# An antibody Fv against an LprI-like domain, swap by swap

The binder covers a mostly helical surface of the lysozyme inhibitor LprI-like N-terminal domain-containing protein from Chromobacteriaceae. The patch includes a lysine-rich helix near the C-terminus, the short tail after it, and neighboring stretches of helix and strand. All structures and effects on binding here are computed predictions, not measurements.

Target sequence: MMEKIWMAAAAACLSLAAVPAQSAGFNCAYAKLKVEKMICADAELSALDSELAKRFAAIQDETKGIDGDTGKRLDPYGKEQVRWLKEVRNKCEDALCVRDAYKKRLKYFGKLEKDLGL

Starting Fv: VH: EVQLVESGGGLVQPGGSLRLSCAASGFLFSNFAMNWVRQAPGKGLEWVGQIWNKRKSYTTHYAESVKGRFTISRDDSKNSLYLQMNSLKTEDTAVYYCARMQWSDYGKFYWGQGTTVTVSS VL: DIVMTQTPLSLSVTPGQPASISCKSSQSVVDSAGDTELNWVLQKPGQSPQRLIYEVSNRVSGVPDRFSGSGSGTDFTLKISRVEAEDVGVYYCMQMVRLPTFGQGTKLEIK

Here is the predicted structure of the unmutated complex.
């Protein structure tokens, strides 16, 4: 389905194969940080980021919402993800650090998914 | 913030029955497995049982010490967890805690303040 | 059920001195993914229990670094490098690889 939209946009020169190979779970055209550029330049890191983004979205969808008792907006794993990006991933200075950070985070997501019955 | 509030404790005779409730707020209750943990006077913590969410078919598990006598249920529309206790024994005397025990919030557990059950002649 | 056995059951420690608590499980507490599901829980006087350590050695957010966990297989240790007055309470090891079970608890007091 998204591939069809992609193919429709590919009528322009922007349909070069390098764009899909560089696609992480964020738009690489907006990569500004050194760590974001490393992810976009490395196929393994891009794949890890895409997997992490997909699994994060599923976890967030299950845990974000409005508490029916208090009326408060809840997004605990969104807050946790922002903190992890700032304090763990974005502190990495090389690709090995980034890879290890992503693998540890994905392992943690595995525990959360079990707790949620996903 | 996550809150768990237990209620329904009291004095009951051996062989009697009692139903505990736990009101949950601050999280989407229906998505989480929930647990009961108890603490007898002057004793340590003892896990009593758990109930899973709808995705896991509300599967329940119990400690051997209560199996067959206690039943855990939940009402997701009321954000409530229940413990039905039958055939109570004096050794069931304890403070009973409702708990969310999972990996969320950097490995944090959430507990209520507890409700006291006394089983005495 | 997996039986968790703690030693000692009581500790009396001078402030500033170290403390060490042993926990032994009757069976492996390693899950099918290779993760060791061993936790340390503290119940301070008059309070609900709180998790200190997960997966043997990882501190929960906000837990001081004077707390450390170690071990493997069935033998685990919680250490407090310098005991402070706020550390008083009952410490439990707890496994979550199967139906959760707790150790008997170790009461820590200041002498």
């Amino acid at each position: 389905m998204m591939e069809k939209i992609w193919m429709a946009a590919a009528a322009a020169c922007l349909s070069l194969a390098a764009v899909p190979a560089q696609s992480a779970g964020f738009n690489c055209a907006y990569a500004k940080l050194k760590v974001e550029k490393m992810i976009c330049a490395d196929a393994e890191l891009s794949a890890l980021d895409s997997e992490l983004a997909k699994r994060f979205a599923a976890i967030q969808d299950e845990t974000k919402g409005i508490d029916g008792d208090t009326g408060k907006r809840l997004d605990p794993y969104g807050k946790e993800q922002v903190r992890w990006l700032k304090e763990v991933r974005n502190k990495c200075e090389d690709a090995l650090c980034v890879r290890d950070a992503y693998k540890k985070r994905l392992k943690y997501f595995g525990k959360l998914e079990k707790d949620l019955g996903l | 913030e996550v809150q768990l509030v237990e209620s329904g404790g009291g004095l009951v005779q051996p062989g009697g029955s009692l139903r505990l409730s736990c009101a949950a707020s601050g999280f989407l209750f229906s998505n989480f497995a929930m647990n009961w943990v108890r603490q007898a006077p002057g004793k340590g913590l003892e896990w009593v049982g758990q109930i899973w969410n709808k995705r896991k078919s509300y599967t329940t598990h119990y400690a051997e010490s209560v199996k067959g006598r206690f039943t855990i249920s939940r009402d997701d529309s009321k954000n409530s967890l229940y413990l039905q206790m039958n055939s109570l024994k004096t050794e069931d005397t304890a403070v009973y805690y409702c708990a969310r025990m999972q990996w969320s919030d950097y490995g944090k557990f959430y507990w209520g303040q507890g409700t006291t059950v006394t089983v005495s002649s | 059920d997996i039986v968790m056995t703690q030693t000692p059951l009581s500790l009396s420690v001078t402030p500033g001195q170290p403390a060490s608590i042993s926990c032994k499980s009757s069976q492996s507490v390693v899950d099918s993914a290779g993760d060791t599901e061993l936790n340390w829980v503290l119940q301070k006087p008059g309070q609900s229990p709180q998790r200190l350590i997960y997966e043997v050695s990882n501190r929960v957010s906000g837990v001081p670094d004077r707390f450390s966990g170690s071990g493997s297989g069935t033998d685990f240790t919680l250490k407090i490098s310098r005991v402070e007055a706020e550390d008083v309470g009952v410490y439990y090891c707890m496994q979550m690889v199967r139906l959760p079970t707790f150790g008997q608890g170790t009461k820590l007091e200041i002498k």

Binder residues carry H: for the heavy chain or L: for the light chain, and target residues have no prefix. Numbering runs sequentially along each chain, without an antibody scheme.

## The heavy chain at the target's C-terminus

The first variant combines H:R55N in CDR-H2 with H:W103H in CDR-H3, and its predicted affinity is much higher than the start's. The asparagine trades arginine's salt bridge with E62 for a hydrogen bond and lets go of L118, but still bonds to the L116 backbone. The histidine keeps tryptophan's contact with K111 and backbone bond to D115, and adds a side-chain hydrogen bond to D115. That bond may contribute, though neither swap is tested alone. Both carry forward in the running best.

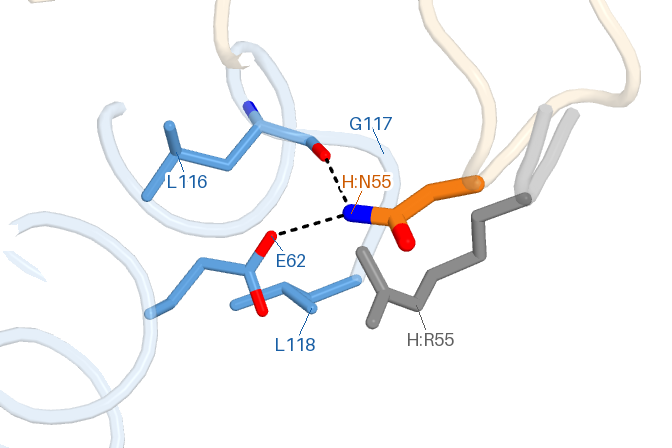
H:R55N is shown with E62, L116, G117 and L118, with the old side chain gray, the new one orange and target residues blue. These views use one predicted model apiece and draw its polar contacts as dashes; the discussion ignores those that don't recur across predictions.

## The light chain near K111

Pairing H:F27R in CDR-H1 with L:E37R in CDR-L1 is computed to be strongly unfavorable. H:F27 only grazes D67 and L74, whereas L:E37 forms a salt bridge with K111. Neither arginine finds a lasting partner, the pose shifts, and H:L28 comes away from K64, G65 and L74. Reversing a charge beside a lysine is a plausible cause.

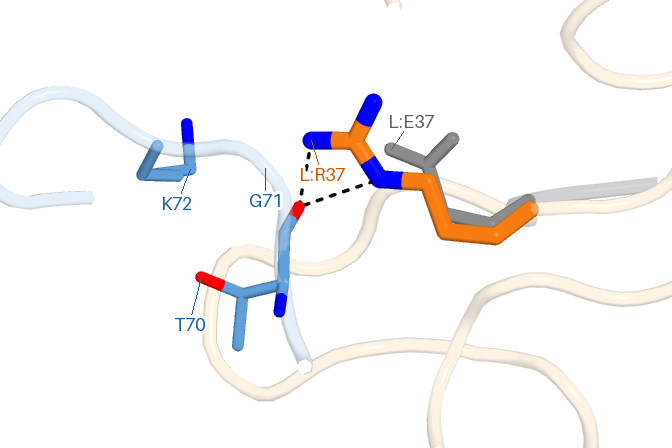
L:E37R is shown with T70, G71 and K72, with the old binder laid onto the new pose.

On its own, L:E37W is expected to hurt a great deal. Tryptophan lies against K111 but cannot replace the salt bridge. Nearby, L:D35 loses its close packing with K111, and L:E55 its salt bridge with K107. Both replacements for L:E37 suggest that its negative charge matters.

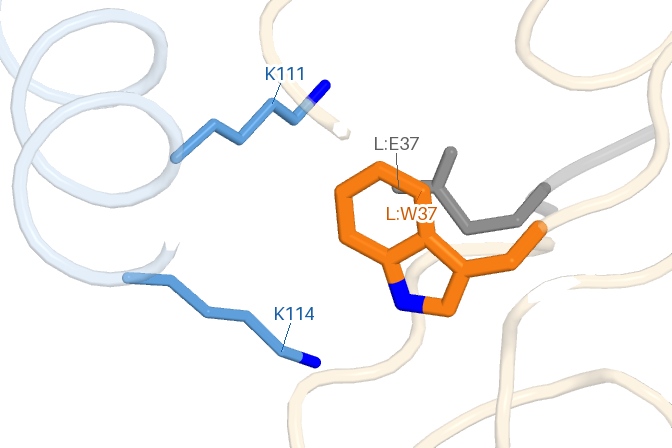
L:E37W is shown with K111 and K114.

## The heavy-chain loops around D115 and E62

With H:Q102H and H:H103D in CDR-H3, predicted affinity is much lower. H:H102 adds a hydrogen bond to D115, which the glutamine simply rests against. H:D103 keeps the backbone bond to D115 but loses histidine's side-chain bond and packing there. Placing one carboxylate near another may add to the cost.

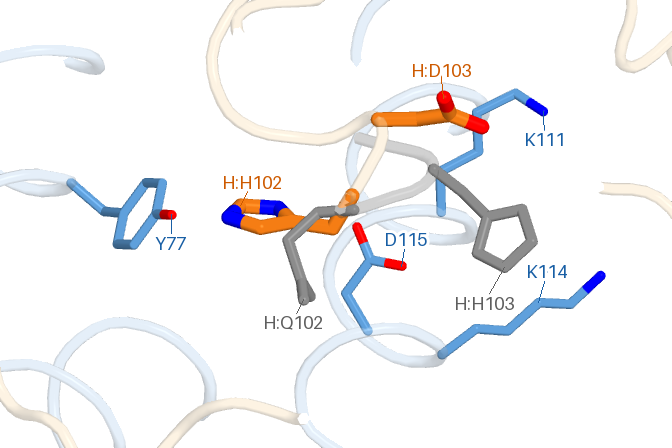
H:H103D and H:Q102H are shown with Y77, K111, K114 and D115.

The next variant, H:N31G in CDR-H1 plus H:N55F, is computed to be highly unfavorable. Glycine gives up the hydrogen bond to the E62 backbone and the contact with T63. Phenylalanine touches E62 and L118, but its ring cannot make asparagine's hydrogen bonds to E62 and the L116 backbone. H:L28 also loses contacts. The missing polar bonds probably matter, though the two swaps' shares are unknown.

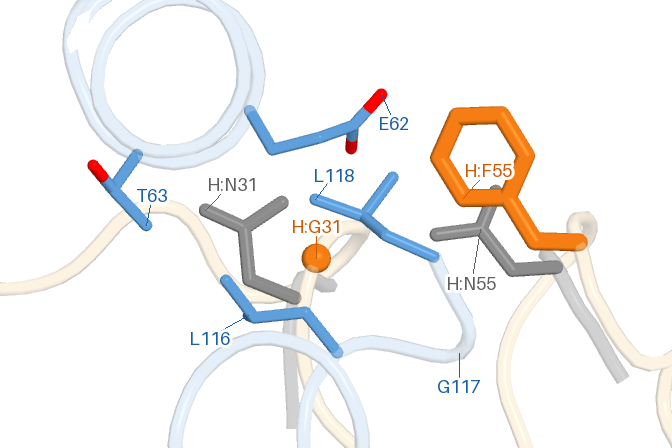
H:N55F and H:N31G are shown with E62, T63, L116, G117 and L118.

Combining H:H103D with H:Y106F is expected to hurt badly. This time the aspartate forms a salt bridge with K111, yet the side-chain bond to D115 is again missing. Without its hydroxyl, the ring at H:106 stays on Y108 and exchanges K111 for E80. The new charge pair apparently does not make up for what is lost.

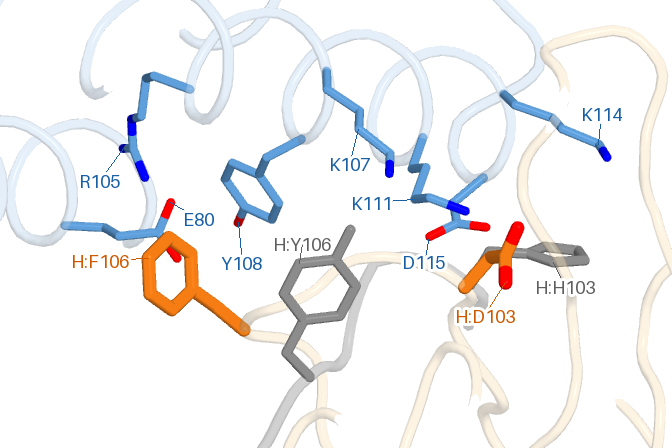
H:H103D and H:Y106F are shown with E80, R105, K107, Y108, K111, K114 and D115.

## CDR-L1 and CDR-H1 on the flanks

The single swap L:D35W lowers predicted affinity. Aspartate's salt bridges with K107 and K111 give way to a large ring lying across K107, G110 and K111. Although H:D105 picks up a salt bridge with K111, these lysines seem better served by an acid at L:35 than by extra surface contact.

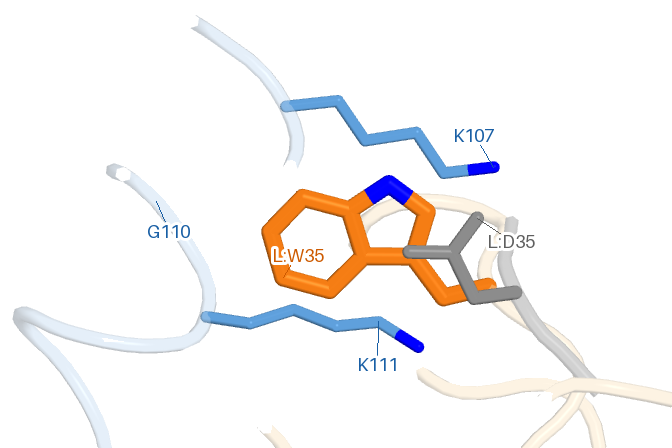
L:D35W is shown with K107, G110 and K111.

Together, H:L28T and H:N31T are computed to be unfavorable. Leucine spreads over T63, K64, G65 and L74, while the shorter threonine offers just a hydrogen bond to the T63 backbone. At H:31, threonine touches E62 without asparagine's bond to its backbone. Either loss could be responsible.

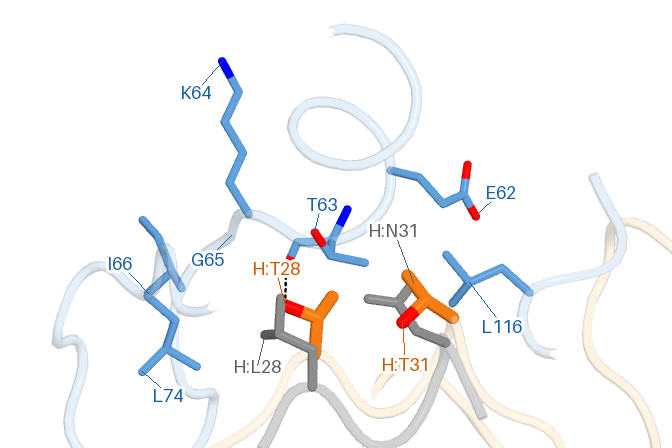
H:L28T and H:N31T are shown with E62, T63, K64, G65, I66, L74 and L116.

## Where the helix meets the tail

H:H103Y is expected to hurt. Tyrosine rests against K114 and D115 and preserves the backbone bond, but loses the K111 contact and the side-chain hydrogen bond to D115. Tryptophan and aspartate lack that bond too, which suggests it is what sets histidine apart here.

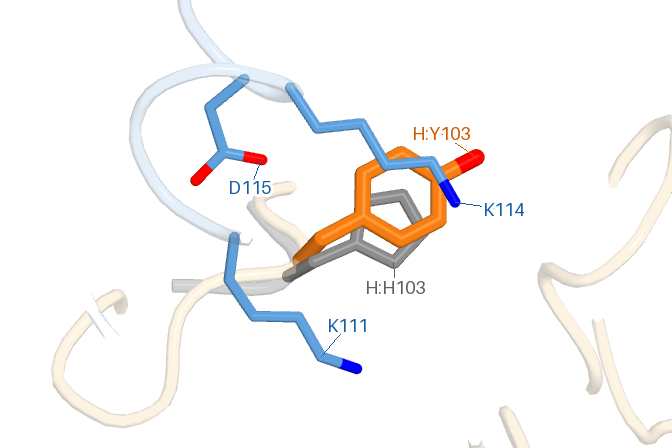
H:H103Y is shown with K111, K114 and D115.

Predicted affinity is far lower with H:N53Q, which lengthens a CDR-H2 side chain by one methylene. Glutamine still bonds to the L116 backbone, and the only contact lost is between H:N55 and G117. The contacts do not explain so large an effect.

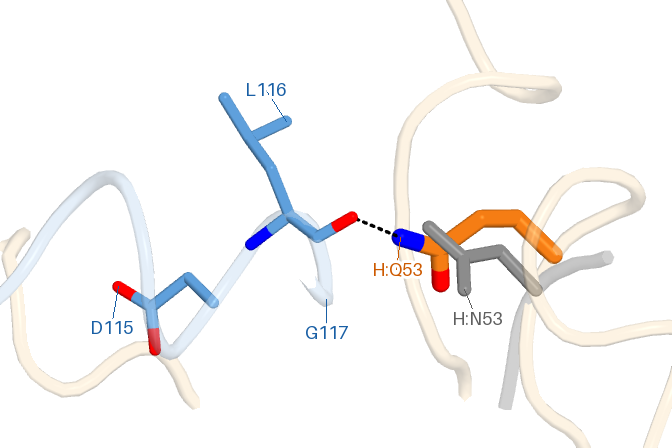
H:N53Q is shown with D115, L116 and G117.

In CDR-L1, L:D31K is computed to be very unfavorable. The aspartate only brushes K111 and K114 in the running best, and the variant cannot be placed reliably on the target, so its contacts are unknown. Repulsion between lysines is a reasonable guess, since charges act beyond touching distance.

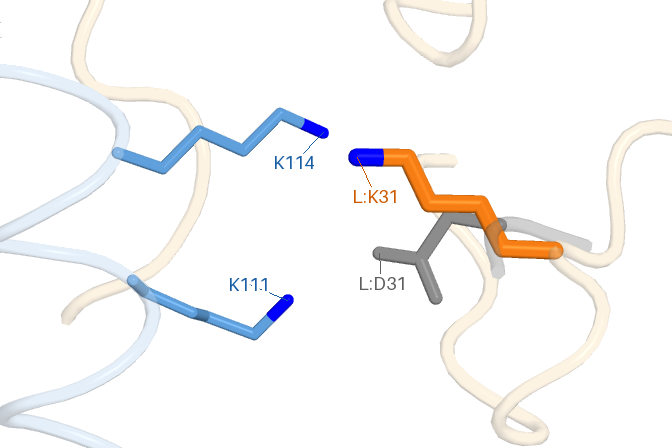
L:D31K is shown with K111 and K114, with the variant laid onto the earlier design's pose.

## CDR-H1 and the length of CDR-H3

A variant with H:N31S and H:Q102L has higher predicted affinity. Serine preserves the hydrogen bond to the E62 backbone and sits against E62 instead of T63. Leucine rests on D115, as glutamine does. Elsewhere, H:S25 meets D69 and H:F32 meets L116, while H:L28 leaves K64 and L74 and L:E55 loses its bridge to K107. These mixed changes point to no single cause. Both swaps join the running best.

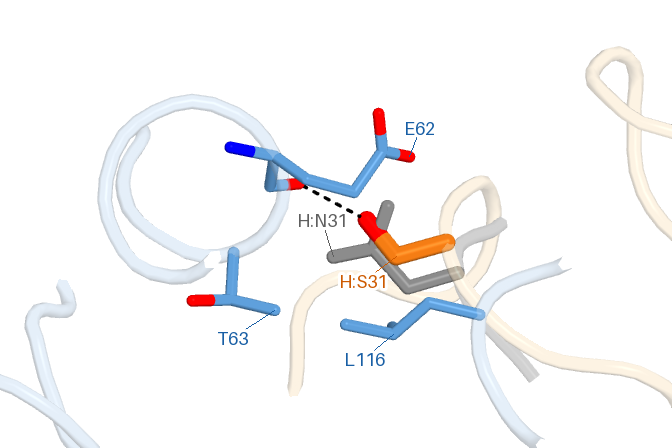
H:N31S is shown with E62, T63 and L116.

Further along CDR-H3, H:F109D is expected to help. Neither the old nor the new side chain makes lasting contact with the target. However, H:D105 now lies against Y77 and hydrogen-bonds to it, despite also approaching the like-charged E80. The effect may be indirect, through the way the loop sits. This swap carries forward too.

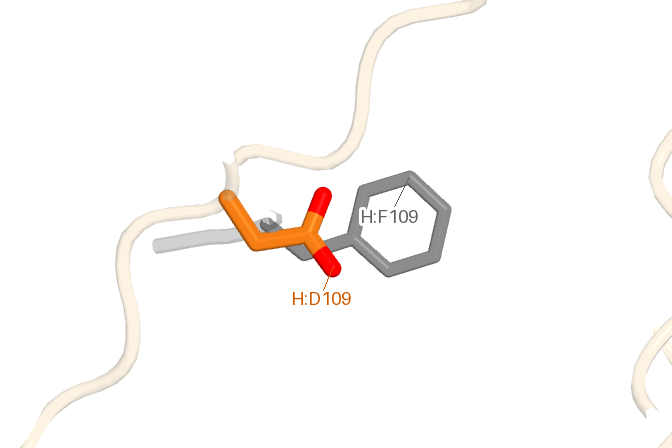
H:F109D is shown with no target residue close enough to be drawn.

With H:S104M, predicted affinity is lower. Serine fits against Y108, K111 and L112 and bonds to D115 through its backbone and its hydroxyl. Methionine loses the hydroxyl's bond and the L112 contact, and neighboring H:D105 stops bonding to Y108. The spot appears to suit a small polar residue.

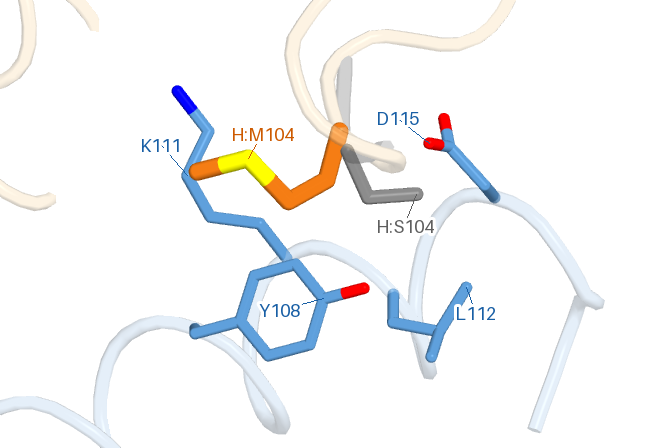
H:S104M is shown with Y108, K111, L112 and D115.

The pair H:S31G and H:L102R is computed to be strongly unfavorable. Arginine gains a salt bridge with D115 and a hydrogen bond to Y77, but H:D105 loses its packing against Y77 and its side-chain bond to Y108. Glycine forfeits serine's hydrogen bonding with E62. Every variant that loses the bond from H:31 to the E62 backbone fares worse, though each includes a second swap that could be responsible.

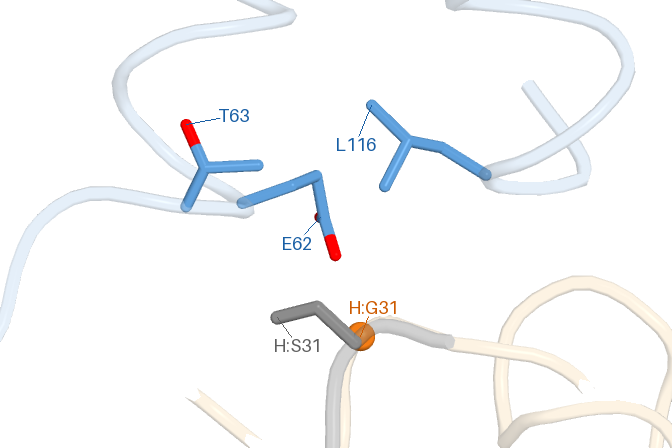
H:S31G is shown with E62, T63 and L116.

## The whole interface

The best design in the series carries H:N31S, H:R55N, H:Q102L, H:W103H and H:F109D, with the light chain unchanged. Its predicted affinity is much higher than the start's, and its interface is modelled with confidence.

Final Fv: VH: EVQLVESGGGLVQPGGSLRLSCAASGFLFSSFAMNWVRQAPGKGLEWVGQIWNKNKSYTTHYAESVKGRFTISRDDSKNSLYLQMNSLKTEDTAVYYCARMLHSDYGKDYWGQGTTVTVSS VL: DIVMTQTPLSLSVTPGQPASISCKSSQSVVDSAGDTELNWVLQKPGQSPQRLIYEVSNRVSGVPDRFSGSGSGTDFTLKISRVEAEDVGVYYCMQMVRLPTFGQGTKLEIK

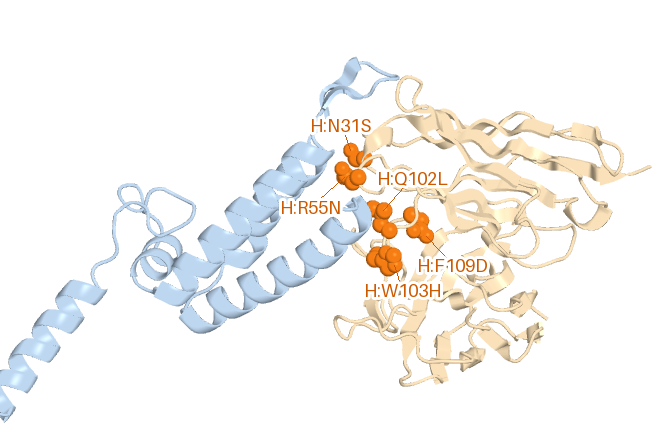
The whole final complex is shown with the target pale blue, the binder pale orange and side chains that differ from the start as orange spheres.

Along the target's lysine-rich helix, the predictions favor an acidic light chain. L:D31, L:D35, L:E37 and L:E55 all pair with K111, and L:D35 also reaches K107. Around D115, they favor side chains that can donate a hydrogen bond: histidine at H:103 and a small serine at H:104.

At E62 and the tail, the preference is for compact polar residues, with asparagines at H:53 and H:55 and serine at H:31. The choices at H:31 and H:55, like leucine at H:102 and H:28, rest on paired swaps alone. Away from direct contact, aspartate is favored over phenylalanine at H:109.

The predictions argue against positive charges or bulky rings in place of the CDR-L1 acids, longer side chains at H:53 or H:104, and swaps that give up hydrogen bonds to D115 or the backbones of E62 and L116.